Q: An arginine just past a pair of prolines stands out in this largely hydrophobic site. The target is a MerR family DNA-binding transcriptional regulator from Deinococcus reticulitermitis, and the binder is a 70-residue minibinder.

Target: MEAQVGPEFLLGFHGGRPEALEAYREVPALPLGAFAACMGVPKTAVRHYTRLGLISYFKVGRRHLYPTFACMELARVTQLRRLGVGIAELKAQLAREQAHAVANLEALRAAGVDMAAQVPPAREELSRAMQTPPVQAAVQALTAERKDFYARRRAELEAQRDEAERRLHELRALEPGDPDASP

Starting binder: GLLKKAEKAMEHLRESGGDIDDLFEMAKEIVKMILSFIDDDDDDDDDDDDNEEKIEELAYELVIYMLFFS

Backbone model:
Amino acid sequence: MEAQVGPEFLLGFHGGRPEALEAYREVPALPLGAFAACMGVPKTAVRHYTRLGLISYFKVGRRHLYPTFACMELARVTQLRRLGVGIAELKAQLAREQAHAVANLEALRAAGVDMAAQVPPAREELSRAMQTPPVQAAVQALTAERKDFYARRRAELEAQRDEAERRLHELRALEPGDPDASP
Amino acid sequence: GLLKKAEKAMEHLRESGGDIDDLFEMAKEIVKMILSFIDDDDDDDDDDDDNEEKIEELAYELVIYMLFFS
């Protein structure tokens, strides 16, 4: 096996089961330059996030190859970074969302959909599993985790704005009025 | 570009709770763009049923990722 995958995220994504990683070898993948160009993101940013373990890749020989789902990872990282989320908080949030992915795998298995099976589930089987309460609850839990994150980030940004407004108000109170405006 | 398509899919998942048919169509657009960057040696552009079937298979896998693993 010559392919390597970004370590912590992907192992958590599959619940630590290495056999599930075999499926990703057949997914189309782009080298760094093509991936960055396709995404419209600078190569230096992609390389940076790769070193930090924030996006998945396969390593074939010396090359990093980025699978199709890495586009979603890069988009999410880029989106959160644009909101001013620091790297440590970003990693912590991605880890929380990844824990829900494990629960989603368990809910799917309980609904009769085994993502580790040699034959991928049919679209009809997935659609039926989505109708079951455990899968609906798992999907809603991940959605709720993301909503909670955005609410916390919004509150933090609003607090920063309010503090800036308070400081501007204090500054205006200190600014000298020129009582002799017409010498 | 592809970043915007991925962001749109994430927004739809957040707003709709994961309507599979809508996510599948978005995923097909993403897969088509990715494949256009991969397939640069093939001058034969037979866009027959095999190409569309491959796109749909990959889009389905991406939808699963969107719903359950990200």
């Amino acid at each position: 096996m010559e392919a390597q995958v970004g370590p912590e995220f992907l192992l958590g994504f599959h619940g630590g089961r290495p056999e599930a990683l075999e499926a990703y070898r057949e997914v189309p993948a782009l080298p760094l330059g093509a991936f960055a160009a396709c995404m419209g993101v600078p190569k230096t940013a992609v390389r940076h996030y790769t070193r930090l373990g924030l996006i998945s890749y396969f390593k074939v020989g010396r090359r990093h190859l980025y699978p199709t789902f890495a586009c979603m990872e890069l988009a999410r990282v880029t989106q959160l970074r644009r909101l001013g989320v620091g790297i440590a908080e970003l990693k912590a949030q991605l880890a929380r969302e990844q824990a829900h992915a494990v629960a989603n795998l368990e809910a799917l298995r309980a609904a009769g959909v085994d993502m580790a099976a040699q034959v991928p589930p049919a679209r009809e089987e997935l659609s039926r599993a989505m109708q079951t309460p455990p899968v609906q609850a798992a999907v809603q839990a991940l959605t709720a985790e993301r909503k909670d994150f955005y609410a916390r980030r919004r509150a933090e940004l609003e607090a920063q704005r309010d503090e800036a407004e308070r400081r501007l108000h204090e500054l205006r109170a200190l600014e000298p009025g020129d009582p002799d405006a017409s010498p | 570009g592809l970043l915007k398509k991925a962001e749109k899919a994430m927004e739809h998942l957040r707003e709709s709770g994961g309507d599979i048919d809508d996510l599948f169509e978005m995923a097909k657009e993403i897969v088509k763009m990715i494949l256009s960057f991969i397939d640069d040696d093939d001058d034969d552009d037979d866009d027959d049923d095999d190409n569309e079937e491959k796109i749909e298979e990959l889009a389905y896998e991406l939808v699963i990722y969107m719903l359950f693993f990200s």

What kind of evidence is there?

A: Every structure and outcome here is computed, and no binding has been measured. Each mutant is made from the best design so far and compared with it.

Q: Is L to I at position 3 expected to increase the binder's affinity?

A: No change is expected, so L3 stays. In the binder's first helix, either side chain rests against the target's M39, A75 and T78, which suggests that this patch accepts both shapes.

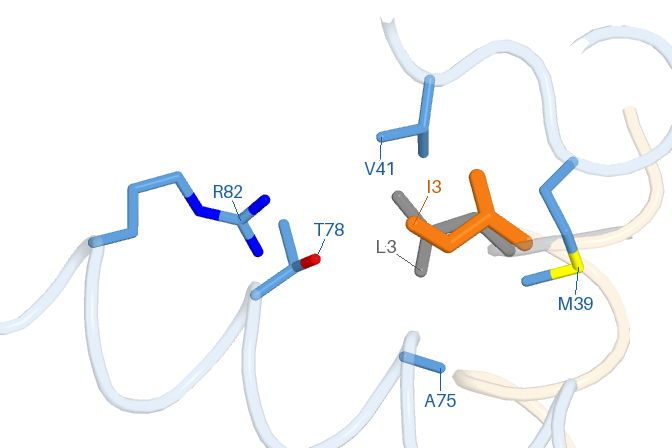
L to I at binder position 3 near target M39, A75 and T78, with the old side chain gray, the new one orange and target residues blue. Throughout, dashed lines are the polar contacts of just the one model drawn; the description keeps to bonds found in a majority of the models.

Q: How does I to K at position 64 change binding?

A: It sharply erodes predicted binding and is dropped. I64, in the third helix, lies against the target's M115 and L126, while the mutant has no reliable pose. A charge is probably costly between these nonpolar side chains.

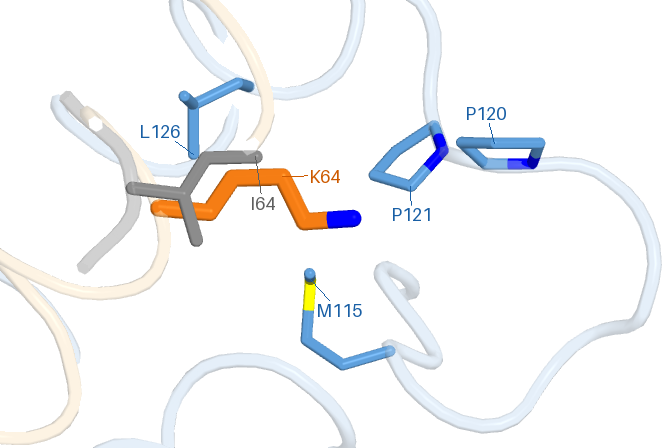
I to K at position 64, overlaid on the earlier pose, near target M115 and L126.

Q: Is weaker binding expected with L to Q at position 62?

A: Yes, much weaker binding is expected, so L62 remains. This third-helix leucine touches the target's F69, and with glutamine the binder cannot be placed with confidence. A polar amide likely makes a poor substitute beside that ring.

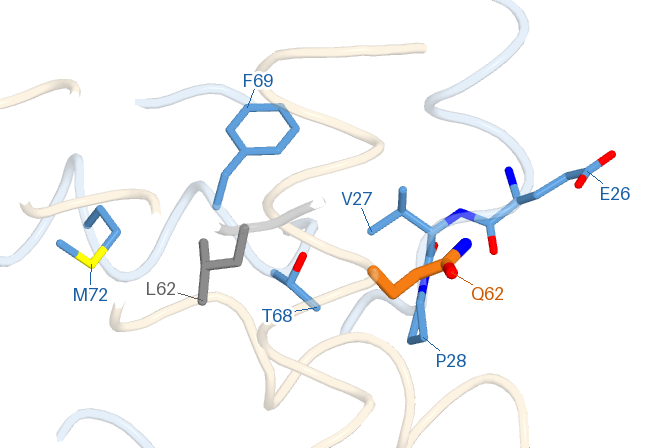
L to Q at position 62, overlaid on the earlier pose, near target P28, T68 and F69.

Q: Would I to V at position 20 make the binder bind any differently?

A: Essentially no differently, by prediction, and I20 is retained. Both residues reach the target's M130 from the second helix, so isoleucine's extra carbon seems dispensable.

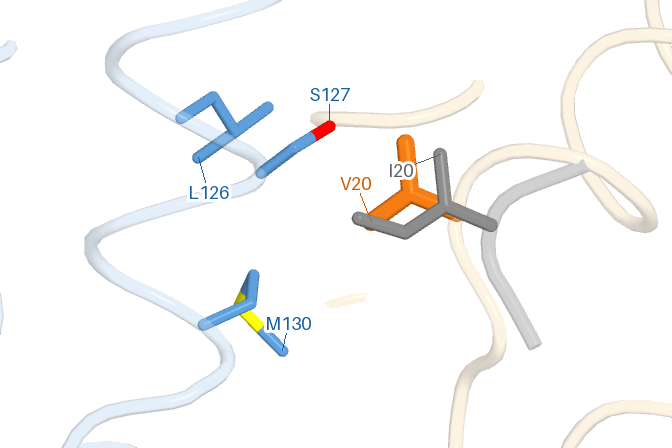
I to V at position 20, near target L126, S127 and M130.

Q: True or false: Y to R at position 60 would cost binding.

A: True, a large loss is predicted, and Y60 stays. From the third helix, it lies against the target's P121, R123 and L126 and hydrogen-bonds to the backbone of P121 and A122. The mutant finds no convincing pose, perhaps because it gives up the ring and brings positive charge near the target's R123.

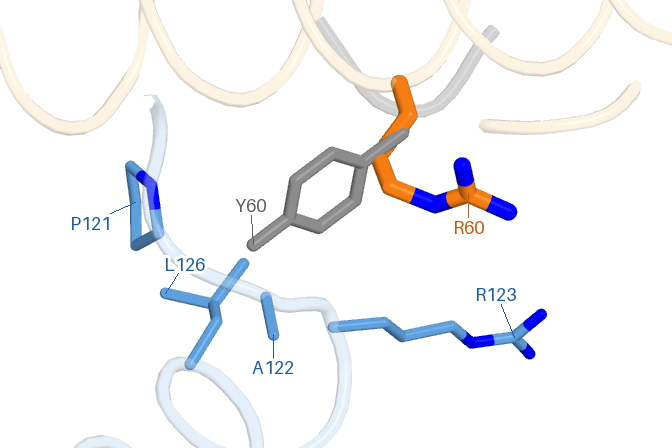
Y to R at position 60, overlaid on the earlier pose, near target P121, A122, R123 and L126.

Q: Is Y to F at position 65 expected to raise affinity?

A: No change is expected, so the replacement is not kept. Y65, in the third helix, meets the target's F9, F13 and F69 and hydrogen-bonds to E73. Phenylalanine loses that bond and F13 but touches the target's F9, F69, M72 and E73. The hydroxyl appears optional.

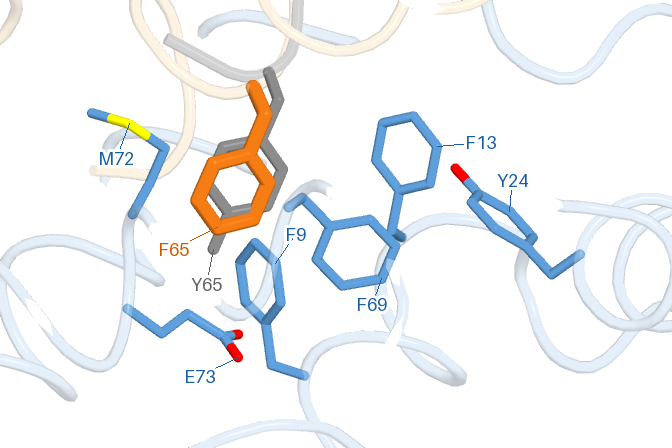
Y to F at position 65, near target F9, F13, F69, M72 and E73.

Q: What does L to K at position 2 do?

A: It erodes predicted binding and is set aside. L2, at the start of the first helix, nestles against the target's C38, M39 and C71, with a backbone hydrogen bond to C38. The mutant's placement is uncertain, but this nonpolar, sulfur-rich patch probably suits leucine better than a charge.

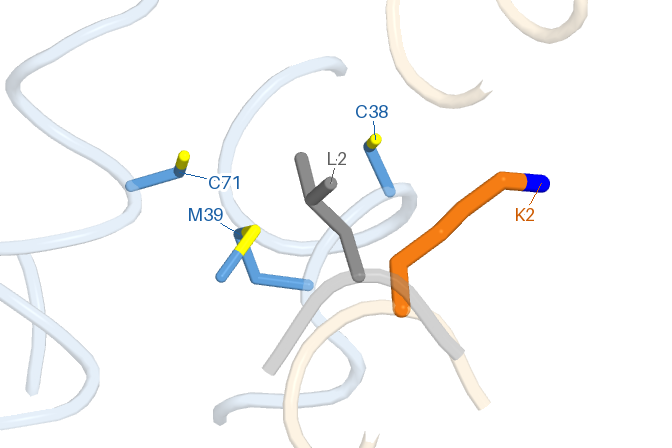
L to K at position 2, near target C38, M39 and C71.

Q: Would the mutant with D to S at position 21 be expected to bind less well?

A: Yes, far weaker binding is predicted, so D21 stays. It forms a salt bridge from the second helix to the target's R123. The serine mutant has no dependable pose, plausibly because a small neutral side chain cannot balance that arginine.

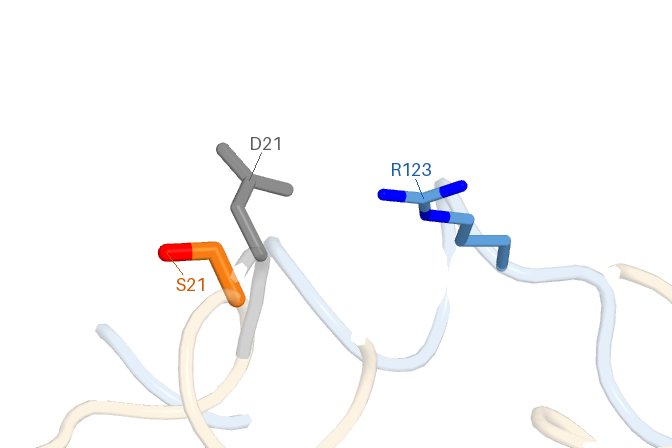
D to S at position 21, overlaid on the earlier pose, near target R123.

Q: Would S to F at position 70 leave the binder binding any differently?

A: Yes, it is predicted to bind more strongly, and this mutant becomes the best design so far. S70, the binder's last residue, offers only a backbone hydrogen bond to the target's R146. Phenylalanine preserves it and adds contact with the target's M72 and R76. Covering the methionine and the arginine's long side chain likely explains the gain.

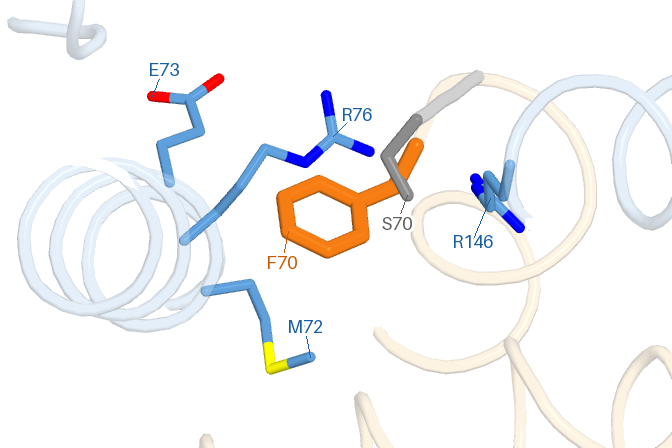
S to F at position 70, near target M72, R76 and R146.

Q: True or false: Y to K at position 60 would cost some binding.

A: True, much of the predicted binding is lost, and the replacement is dropped. Y60 still bonds to the backbone of the target's P121 and A122 and leans on R123 and L126. Lysine yields no trustworthy pose and, like arginine, probably suffers from being positive and lacking an aromatic ring.

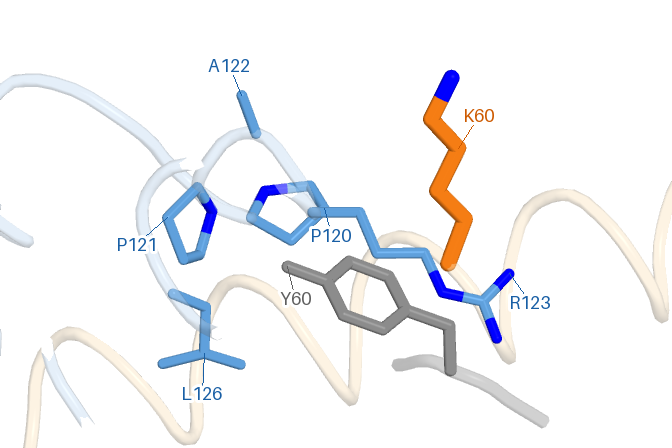
Y to K at position 60, overlaid on the earlier pose, near target P121, A122, R123 and L126.

Q: Is F to N at position 69 expected to increase affinity?

A: No change is expected, so the binder keeps F69. Its ring, at the end of the third helix, touches the target's F13, whereas N69 makes a backbone hydrogen bond to the target's R76. The ring seems inessential, or the new bond may compensate.

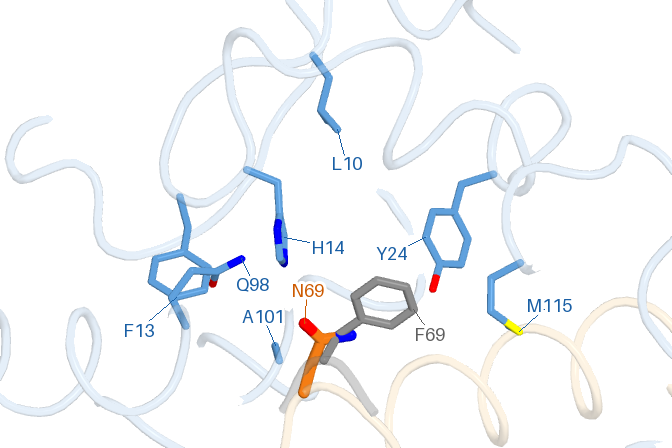
F to N at position 69, near target F13, Q98 and A101.

Q: How does L to D at position 67 affect binding?

A: It severely erodes modelled binding, so L67 remains. This third-helix leucine only grazes the target's N104, M130 and L142, yet the mutant has no credible pose. Such light contact hardly explains the loss. Aspartate may be costly to bury, or may unsettle the helix.

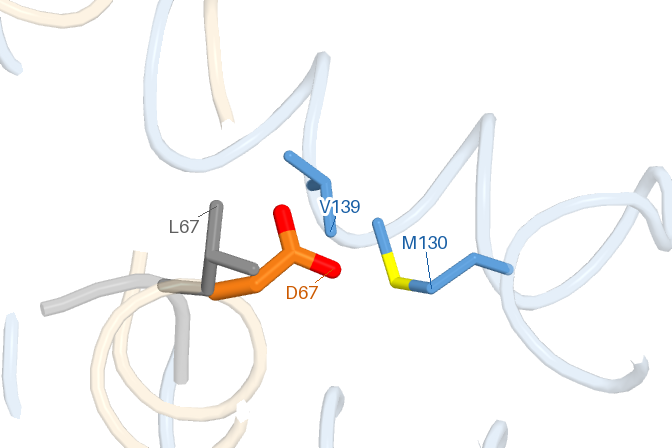
L to D at position 67, overlaid on the earlier pose, near target M130 and V139.

Q: With F70 now present, is weaker binding predicted for Y to R at position 60?

A: Yes, far weaker binding is predicted again, and Y60 stays. Its hold on the target's stretch from P121 to L126 gives way to an unreliable pose. F70 apparently cannot offset the damage.

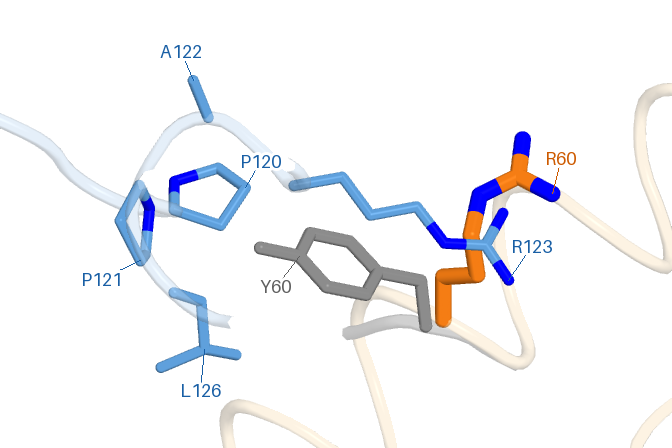
Y to R at position 60 in the F70 design, overlaid on the earlier pose, near target P121, R123 and L126.

Q: Would F to W at position 70 make any difference to binding?

A: Yes, the mutant is predicted to bind more weakly, so F70 is kept. Tryptophan touches the target's R76 and R146, with backbone hydrogen bonds to both, but loses phenylalanine's contact with M72. Serine also lacks that contact, suggesting that a fit against the methionine matters more than size.

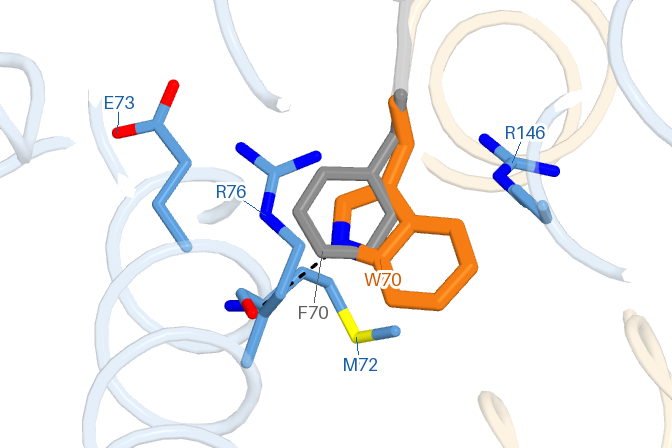
F to W at position 70, near target M72, R76 and R146.

Q: True or false: F to V at position 68 would cost binding.

A: False; a large gain is predicted, making this mutant the best design so far. F68, in the third helix, presses against the target's N104, L108, L126, M130 and V135. Valine instead meets the target's A101 and L105, keeping a backbone hydrogen bond to N104.

Far away, the binder's L3 gains contact with the target's V41 and T78 and a backbone bond to M39. The smaller side chain may let the whole binder settle differently. Y60 loses its hydrogen bonds to the target's backbone, so its ring may matter more than those bonds.

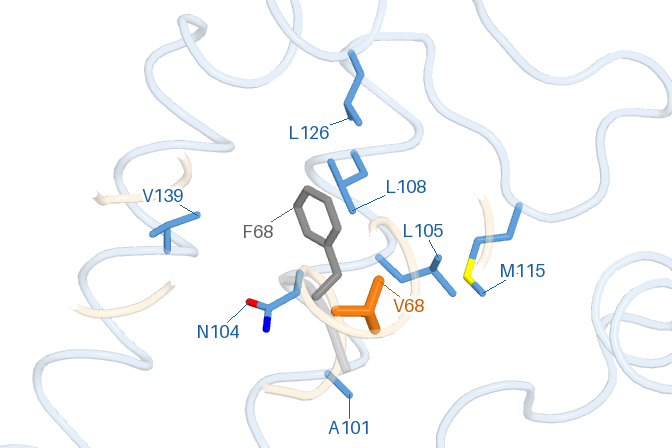
F to V at position 68, near target A101, N104, L105 and L108.

Q: Is F to R at position 69 expected to increase affinity?

A: No, a decrease is expected, and the replacement is not adopted. The binder's F69 here touches the target's F13 and A101. Arginine trades F13 for F9 and adds a salt bridge to the target's E97 and a backbone bond to R146.

Since asparagine is tolerated in the earlier design, losing the ring is probably not the whole cause. The cost may lie elsewhere: the binder's L3 loses its M39 bond and V41 contact, and its R14 loses a bond to the target's V139 and nears the like-charged R76.

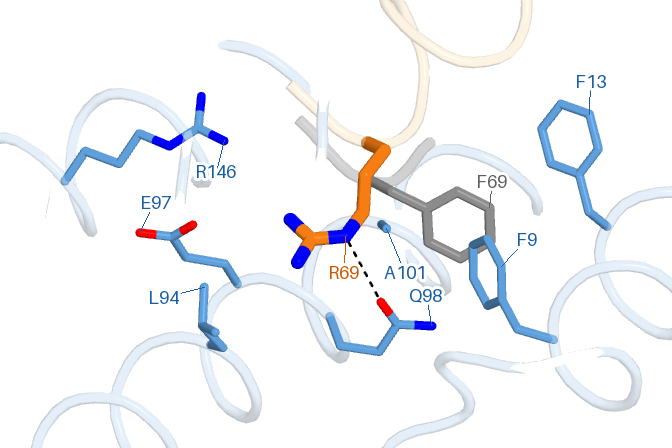
F to R at position 69, near target F9, F13, E97, A101 and R146.

Q: Which design comes out best overall?

A: The one carrying S to F at position 70 and F to V at position 68. It has a confidently modelled interface and is predicted to bind far better than the start.

Final binder: GLLKKAEKAMEHLRESGGDIDDLFEMAKEIVKMILSFIDDDDDDDDDDDDNEEKIEELAYELVIYMLVFF

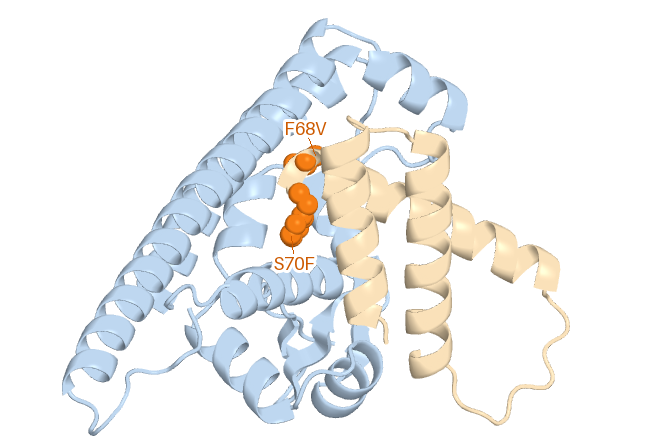
The final complex, with the target pale blue, the binder pale orange and the replaced side chains as orange spheres.

Q: What does this target want from a binder?

A: The predictions favor nonpolar side chains at the core of the interface: binder L2 against the target's C38, M39 and C71, L62 against F69, I64 against M115, and L67 against L108 and M130. They favor tyrosine at position 60, beside the target's P121 and L126. They also favor aspartate over serine at 21, although in the final model the binder's E25 supplies the salt bridge to R123.

At the binder's tail, the predictions prefer valine to phenylalanine at 68, facing the target's A101 and L105, and phenylalanine at 70, against M72 and R76. Positions 3, 20 and 65 accept conservative replacements, and 69 accepts asparagine. The choices to avoid are positive charge at 2, 60, 64 and 69, glutamine at 62, aspartate at 67 and tryptophan at 70.